Student: What surface does this antibody Fv cover on its target, a TIGR03792 family protein from Rhodobacterales?

Target: MVIEHLTVRVPLSLQAAYLANDAAIWTATLAAQPGFISKETWRDAATPEMLHLIIRWASRDQWKAVPRATLEATESAFAAALGQSIPIQSCTDLDVLTPVA

Starting binder: VH: QVQLQQSGAELVKPGASVKLSCKASGYTFTDYGINWVRQRPEQGLEWIGWIFINDGKTQYNEKFKGKATLTTDTSSSTAYMQLSRLTSEDSAVYFCARGSGGDDREYWGQGTLVTVSA VL: DIVMTQSPATLSVTPGDRVSLSCRASQSIQFFLHWYQQKSHESPRLLIKYTKTLVSGIPSRFSGSGSGSDFTLSINSVEPEDVGVYYCQNQFLLPWTFGAGTKLELK

In silico complex, binder last:
Amino acid sequence: MVIEHLTVRVPLSLQAAYLANDAAIWTATLAAQPGFISKETWRDAATPEMLHLIIRWASRDQWKAVPRATLEATESAFAAALGQSIPIQSCTDLDVLTPVA
Amino acid sequence: QVQLQQSGAELVKPGASVKLSCKASGYTFTDYGINWVRQRPEQGLEWIGWIFINDGKTQYNEKFKGKATLTTDTSSSTAYMQLSRLTSEDSAVYFCARGSGGDDREYWGQGTLVTVSA
Amino acid sequence: DIVMTQSPATLSVTPGDRVSLSCRASQSIQFFLHWYQQKSHESPRLLIKYTKTLVSGIPSRFSGSGSGSDFTLSINSVEPEDVGVYYCQNQFLLPWTFGAGTKLELK
């Protein structure tokens, strides 16, 4: 299991709209892709305009296999629905380490 | 109450330009994008493009590049579309529409009739 | 461009009828399909977004289904106020395109 960790800066007044459109467009698109497990959004406690998007994939190969056309179409639909461009500030690729019982 | 009020009907000659307006009220203008759509008689709906108010970014249907230019004036909460080098095929009703954003609903203006006649 | 084909072109109905309107895309548009209603002399109104999400304020008798290239708008009990033209719209690839519409009319 791997994590796609994204950060975005979203003004507080826009966060409700961001989360609604993200769920309806991005999360819905990714949920149809092989290997998608879950997505959560965390607000940074120290910097409330910073949102952390935590996407869990079954494997890195499945995450990286999402078609580019799908990613581009989804981003266009999201930006148009939101009415603004919100760039990704960072993308971090993480392995999930399982503790030994 | 969200409202998009479009400018009045235009009667213009071939080769002229026209600038249509779409005045927004009842919401924070910079929080949403504006789409423009054309409806010609018996030819249905055509998406022209959108503009983001916050940064002025635009996306056009390739068919309308060079024909339509989208701009905004945030001080007056107004979106504009200039149509250039008009021909009889540009005679149509032109709508502006605010995207749903966080509201779940779209809001459309009443439309502006443009008639291009010699 | 993605061509959106709607059928039938005209559908004559009696109030209370259950009806289905078809929309087919020339290639897969996944779930990026919207439905609009336009009544005579009015602006279009968004009914359903992303195939099946009913917009706030739209009566629950409207529903959407389908995926990929085949989509359906259903009205489970037609009301006289539902008369108008129904358009489907692709928002998968640019340019975003509409179908030619289905006219819903009373018998």

Tutor: It covers an alanine-rich helical face, around Asn21 to Thr29 and Thr70 to Ala81, plus the loop at Gly83 and Gln84. Alanine's short side chain leaves shallow nonpolar ground for larger groups to lie against. All the structures and binding outcomes here come from prediction rather than measurement. H: and L: mark the binder's heavy and light chains, numbered sequentially, and unprefixed residues are the target's.

Student: I'm thinking about H:phenylalanine 52 to leucine with L:glutamine 91 to phenylalanine. Worth it?

Tutor: Not for binding; little change is expected. In CDR-H2, H:Phe52 rests on Ala79, Ala80, Gly83 and Gln84, and leucine trades Ala80 for Ser85. In CDR-L3, L:Phe91 packs against Ala77, which glutamine only grazes, and L:Trp96 gains Ser76. But H:Asn54 loses its hydrogen bond to Gln84, perhaps cancelling the gains. The starting design remains the running best.

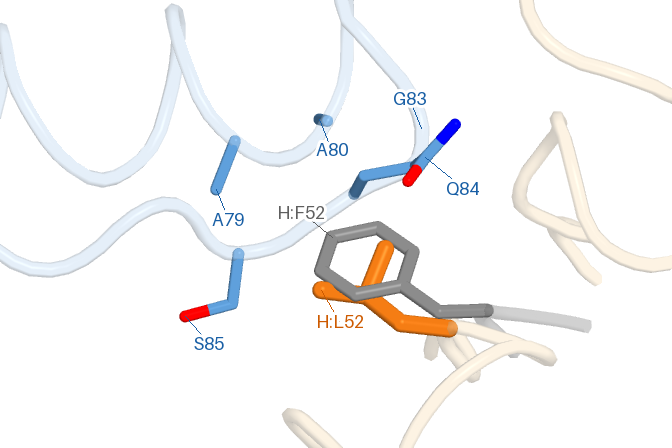
H:phenylalanine 52 to leucine beside Ala79, Ala80 and Gly83 to Ser85, with the old side chain gray, the new one orange and target residues blue. The close-ups each come from a single predicted structure, whose polar contacts are dashed; a bond that most other predictions lack is treated as absent in the text.

Student: Characterise the effect of H:aspartate 31 to asparagine with H:phenylalanine 52 to tyrosine.

Tutor: Very unfavourable: predicted binding suffers badly, and no reliable bound arrangement emerges. H:Asp31, in CDR-H1, only brushes Leu82 and Gln84 beforehand. Tyrosine's hydroxyl may suit the largely nonpolar patch under H:Phe52 poorly, but I can't separate the two mutations.

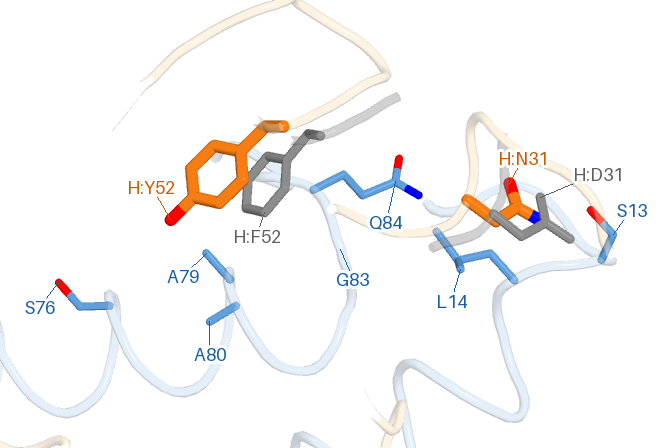
H:phenylalanine 52 to tyrosine and H:aspartate 31 to asparagine, with target residues including Ala79, Ala80, Gly83 and Gln84.

Student: Does H:phenylalanine 52 to glutamine with L:phenylalanine 32 to tyrosine make this a weaker binder?

Tutor: Yes, far weaker in the prediction, which finds no dependable placement. H:Phe52 covers the helix end and loop, and L:Phe32, in CDR-L1, lies on Thr74 and Ala77. Both mutations add polar groups, which are costly to bury without partners, though that explanation is only an inference.

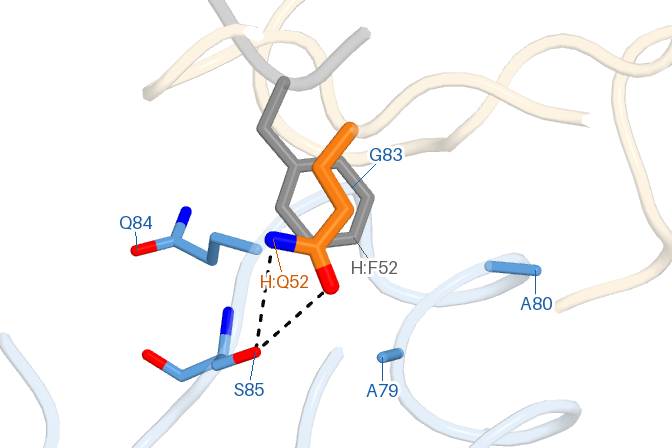
H:phenylalanine 52 to glutamine, near Ala79, Ala80, Gly83, Gln84 and Ser85.

Student: Suppose someone swaps in H:aspartate 31 to serine and L:tyrosine 50 to asparagine. Is that an upgrade?

Tutor: No, a large predicted downgrade, with the docking left uncertain. L:Tyr50, in CDR-L2, leans its ring on Ile25, and a short, polar asparagine probably can't replace that hydrophobic contact. The mutation at the peripheral H:Asp31 could contribute too.

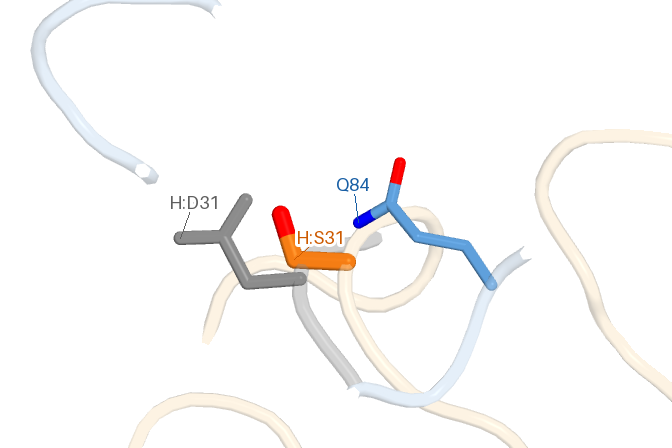
H:aspartate 31 to serine, near Gln84.

Student: Are H:aspartate 31 to glutamine, L:phenylalanine 92 to threonine and L:leucine 93 to tyrosine worth making together?

Tutor: Probably not; binding is predicted to fall sharply, and the complex can't be modelled with confidence. L:Phe92 packs against Ala73, which L:Leu93 only skims. Threonine gives up much of that ring's surface, a plausible cause. However, every variant so far that replaces H:Asp31 also fares badly, so its slight contact doesn't clear it.

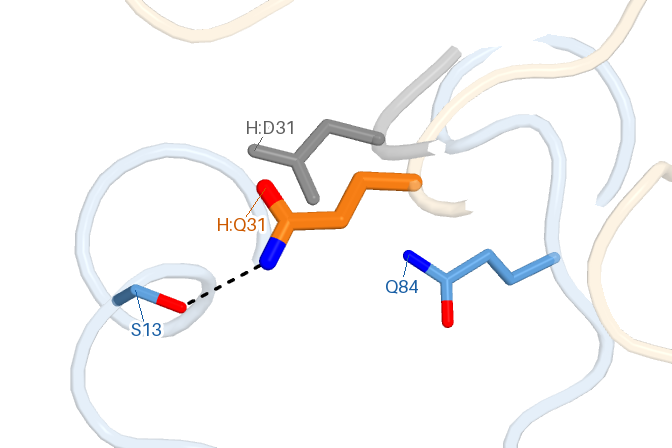
H:aspartate 31 to glutamine, with Ser13 and Gln84.

Student: How would you characterise H:aspartate 55 to isoleucine, L:phenylalanine 32 to leucine and L:phenylalanine 92 to tryptophan?

Tutor: Strongly unfavourable: computed binding suffers, again without a trustworthy complex. H:Asp55 has no lasting target contact, while the two phenylalanines cover Ala73, Thr74 and Ala77. One shrinks and the other grows, both staying hydrophobic, so shape may matter here as well as greasiness.

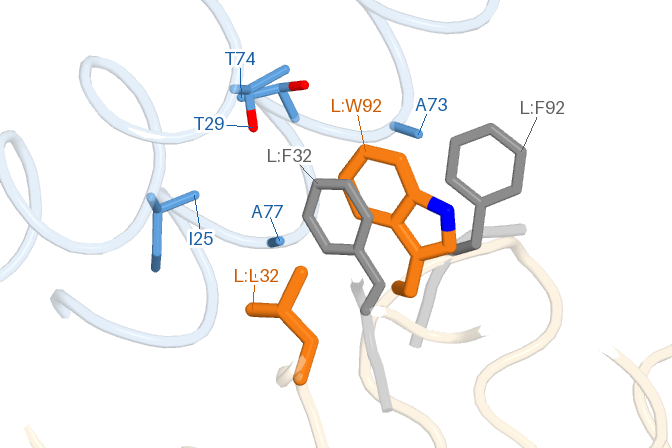
L:phenylalanine 32 to leucine and L:phenylalanine 92 to tryptophan, among Ile25, Thr29, Ala73, Thr74 and Ala77.

Student: Do H:serine 100 to threonine, L:glutamine 30 to isoleucine and L:leucine 93 to tyrosine weaken binding?

Tutor: No, they are predicted to strengthen it, and this variant becomes the running best. L:Tyr93 packs on Ala73, which leucine hardly reaches, and L:Phe92 gains Thr70. L:Ile30 gives up glutamine's hydrogen bond to Thr70 and merely brushes Thr29. H:Thr100, in CDR-H3, grazes Ala81 just as serine does. Broader ring packing is a likely explanation, but no mutation is isolated, and all three carry forward.

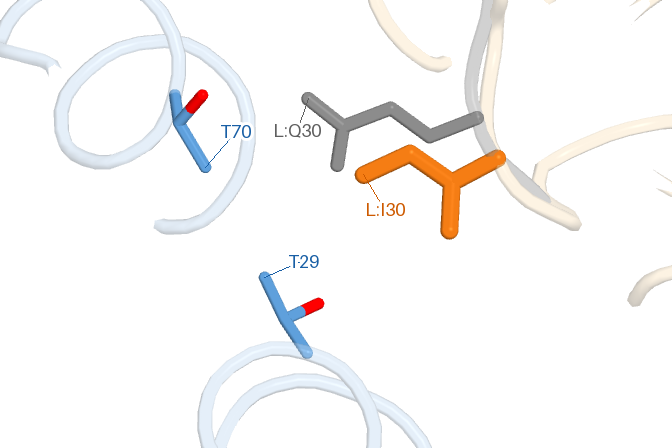
L:glutamine 30 to isoleucine, near Thr29 and Thr70.

Student: On this background, is H:phenylalanine 52 to leucine with L:glutamine 91 to phenylalanine an upgrade?

Tutor: Yes, a predicted upgrade, and both join the running best. H:Leu52 lets go of Ala80 but keeps Ala79, Gly83, Gln84 and Ser85. As before, L:Phe91 settles on Ala77 and L:Trp96 gains Ser76. This time H:Trp50 also packs on Ala79, and no hydrogen bond is lost. That may be why a previously neutral pair now helps: a mutation's value depends on its surroundings.

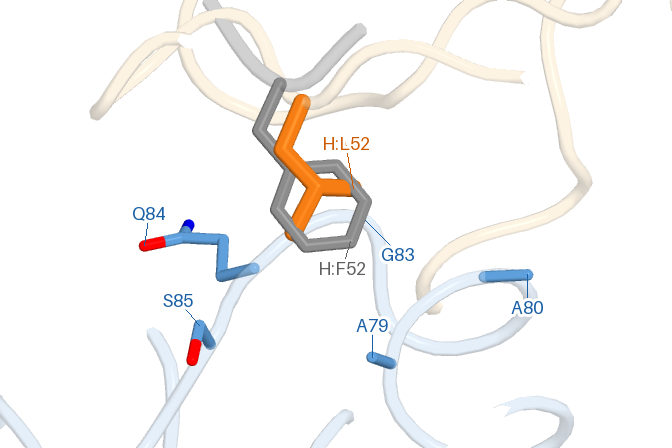
H:phenylalanine 52 to leucine, beside Ala79, Ala80 and the loop from Gly83 to Ser85.

Student: I'm considering H:glycine 33 to phenylalanine with H:leucine 52 to proline. Worth it?

Tutor: Probably not; a steep fall in binding is predicted, with no convincing bound structure. H:Gly33 sits just within reach of Gly83, where a ring may not fit. Proline removes leucine's reach over the target loop and constrains the backbone. Either could be responsible.

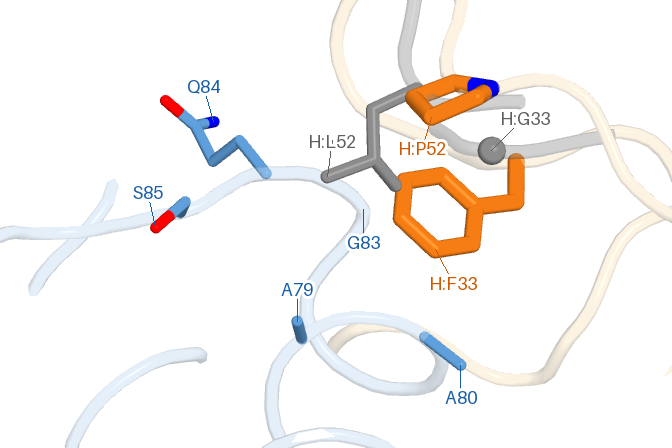
H:leucine 52 to proline and H:glycine 33 to phenylalanine, with Ala79, Ala80 and Gly83 to Ser85.

Student: Characterise H:aspartate 55 to valine with L:phenylalanine 91 to isoleucine.

Tutor: Unfavourable: modelled binding suffers. H:Val55 only skims Ser85, as aspartate does. L:Ile91 scarcely reaches Ala77, where the ring packs properly, and H:Trp50 loses Ala79. I infer that this spot needs a ring's reach and flat face.

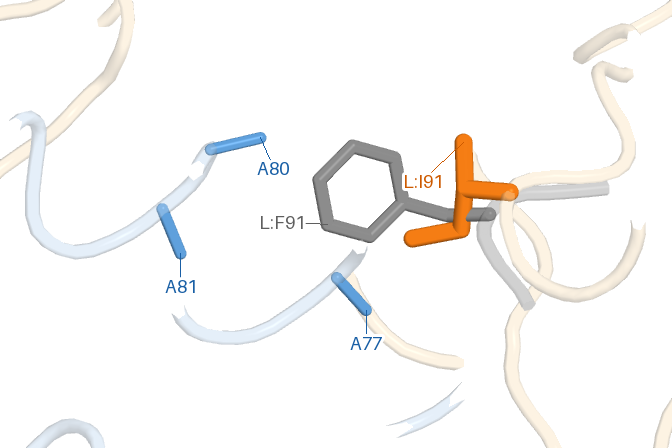
L:phenylalanine 91 to isoleucine, near Ala77, Ala80 and Ala81.

Student: Is the binder weaker with H:leucine 52 to phenylalanine, H:glycine 102 to serine and L:tryptophan 96 to phenylalanine?

Tutor: Yes, it is expected to be weaker. H:Phe52 meets the same residues as leucine, while H:Ser102 gains packing on Ala17 and L:Phe91 on Ala80. But L:Trp96 spans Ser76, Ala77 and Ala80, and the smaller ring keeps only Ala80. H:Trp50 also loses Ala79. The lost coverage seems to outweigh the additions.

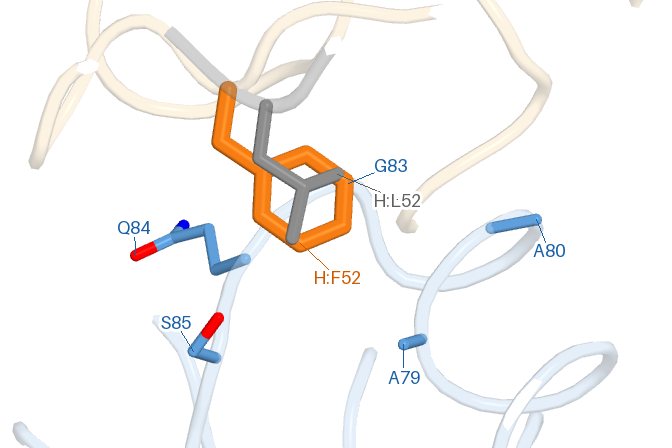
H:leucine 52 to phenylalanine, with Ala79, Ala80, Gly83, Gln84 and Ser85.

Student: Suppose we take L:isoleucine 30 to threonine, L:tyrosine 50 to phenylalanine and L:tyrosine 93 to glutamine. An upgrade?

Tutor: No, a major downgrade in the prediction. L:Thr30 loses isoleucine's faint touch on Thr29 and Ala32. L:Phe50 keeps Ile25 but drops Ala24. L:Gln93 holds no stable contact, whereas tyrosine covers Ala69 and Ala73. All three retreat from the helices, which fits a preference for broad packing.

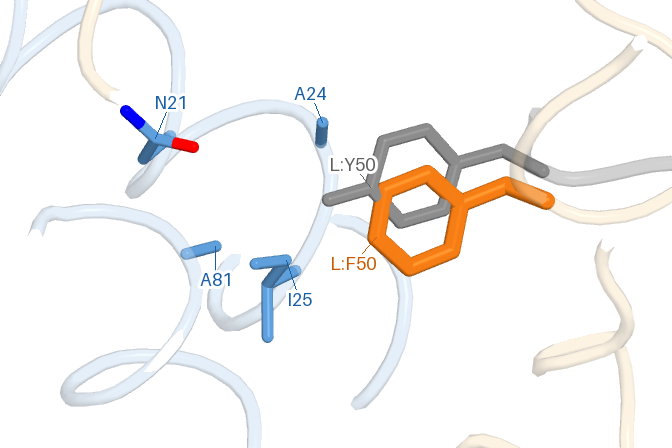
L:tyrosine 50 to phenylalanine, near Asn21, Ala24, Ile25 and Ala81.

Student: What about H:glycine 33 to asparagine, H:asparagine 54 to serine and L:phenylalanine 92 to leucine? Worth it?

Tutor: Probably not; binding is predicted to drop a long way. H:Asn33 packs on Ala80 and hydrogen-bonds to its backbone, which glycine doesn't do. Yet H:Ser54 loses asparagine's hydrogen bond and packing with Gln84, L:Leu92 keeps Ala73 but loses Thr70 and Thr74, and H:Trp50 leaves Ala79. The new bond apparently can't repay those losses.

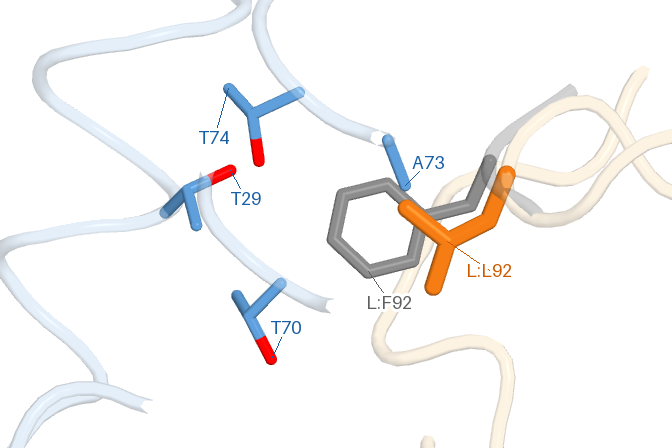
L:phenylalanine 92 to leucine, among Thr29, Thr70, Ala73 and Thr74.

Student: Characterise H:aspartate 55 to serine, H:glycine 102 to asparagine and L:phenylalanine 91 to arginine.

Tutor: Unfavourable: predicted binding declines. H:Ser55 loses a marginal touch on Ser85, and H:Asn102 packs on Ala17, which glycine only grazes. L:Arg91 makes little contact with Ala77, and alanine offers its charge no partner. H:Trp50 loses Ala79 and L:Trp96 loses Ser76, suggesting that the L:Phe91 ring may help seat its neighbours.

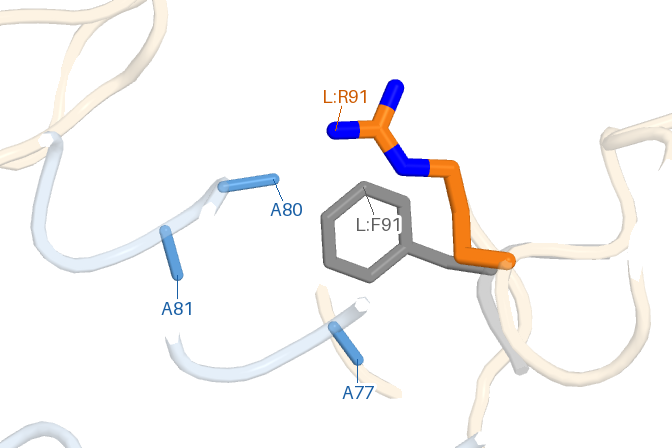
L:phenylalanine 91 to arginine, near Ala77, Ala80 and Ala81.

Student: Do H:tyrosine 32 to tryptophan, H:glycine 101 to serine and L:phenylalanine 32 to tyrosine make it weaker?

Tutor: Yes, weaker as computed. H:Trp32 only brushes Gly83, like tyrosine. L:Phe32 now rests on Ile25, and L:Tyr32 keeps that, adds Ala77, and hydrogen-bonds to Thr29 and the Ile25 backbone, so its hydroxyl can find partners after all. But H:Ser101 loses glycine's backbone hydrogen bonds to Asn21 and the Ala81 backbone, perhaps because a side chain prevents so close an approach. H:Trp50 also loses Ala80, and H:Asn54 its bond to Gln84.

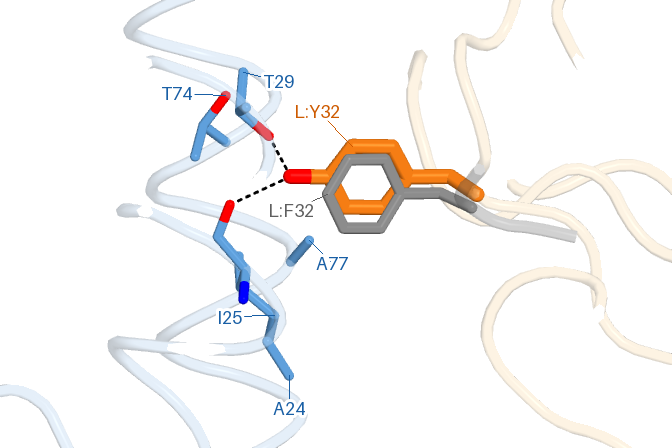
L:phenylalanine 32 to tyrosine, with Ala24, Ile25, Thr29, Thr74 and Ala77.

Student: Suppose someone swaps in L:phenylalanine 31 to isoleucine and L:tyrosine 93 to tryptophan. Is that an upgrade?

Tutor: Yes, a predicted upgrade, and both are kept. L:Phe31 starts out on Ala28 and Thr29 but has no consistent contact in the running best, whereas isoleucine packs on Ala28. L:Trp93 retains Ala69 and Ala73 and extends to Thr70. Both add packing, so neither gets sole credit.

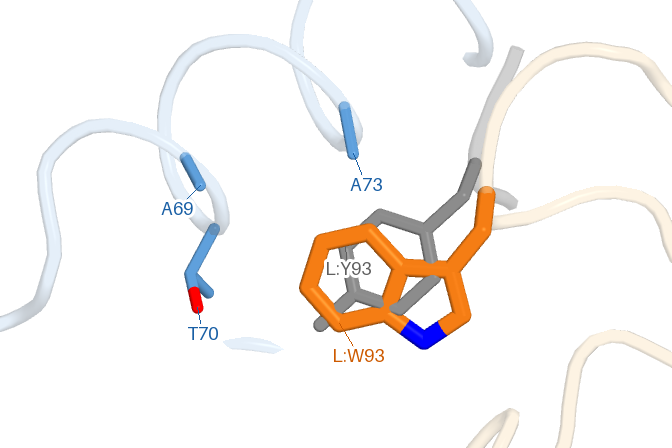
L:tyrosine 93 to tryptophan, beside Ala69, Thr70 and Ala73.

Student: Which design is best overall?

Tutor: That last variant, predicted to bind far better than the start, with a confidently modelled interface. It carries H:Leu52, H:Thr100, L:Ile30, L:Ile31, L:Phe91 and L:Trp93.

Final binder: VH: QVQLQQSGAELVKPGASVKLSCKASGYTFTDYGINWVRQRPEQGLEWIGWILINDGKTQYNEKFKGKATLTTDTSSSTAYMQLSRLTSEDSAVYFCARGTGGDDREYWGQGTLVTVSA VL: DIVMTQSPATLSVTPGDRVSLSCRASQSIIIFLHWYQQKSHESPRLLIKYTKTLVSGIPSRFSGSGSGSDFTLSINSVEPEDVGVYYCQNFFWLPWTFGAGTKLELK

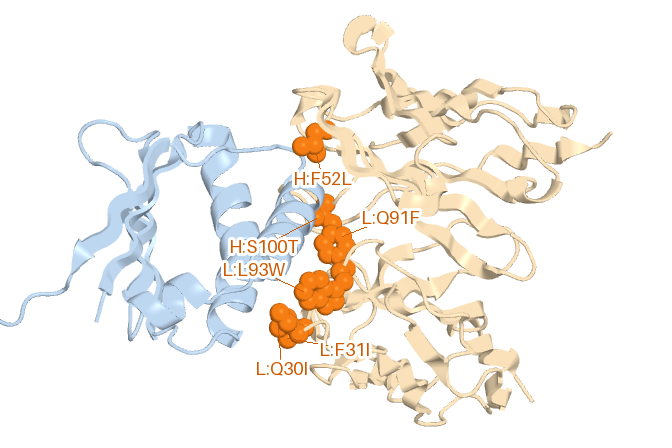
The whole final complex, with the target pale blue, the binder pale orange and side chains that differ from the start as orange spheres.

Student: So what does this target want from a binder?

Tutor: The predictions favour broad nonpolar coverage of its helices. L:Phe91, L:Phe92, L:Trp93 and L:Trp96 lay aromatic rings along Ala69 to Ala80. L:Phe32 and L:Tyr50 cover Ile25, while isoleucines at L:30 and L:31 meet Thr29 and Ala28. H:Trp50 rests on Ala79 and Ala80, and H:52 suits leucine or phenylalanine over the adjoining loop. Keep H:Gly101 for its backbone bonds to Asn21 and Ala81; H:Gln59 adds a hydrogen bond to Ser76.

The predictions disfavour shrinking the CDR-L3 rings, putting polar or charged groups on the alanine patches, and adding side chains to the glycines at the interface. Bigger isn't always better, since the variant with L:Trp92 fares badly. These preferences are inferred from mutations made in combination, and a new contact seems to help only when the surrounding packing survives.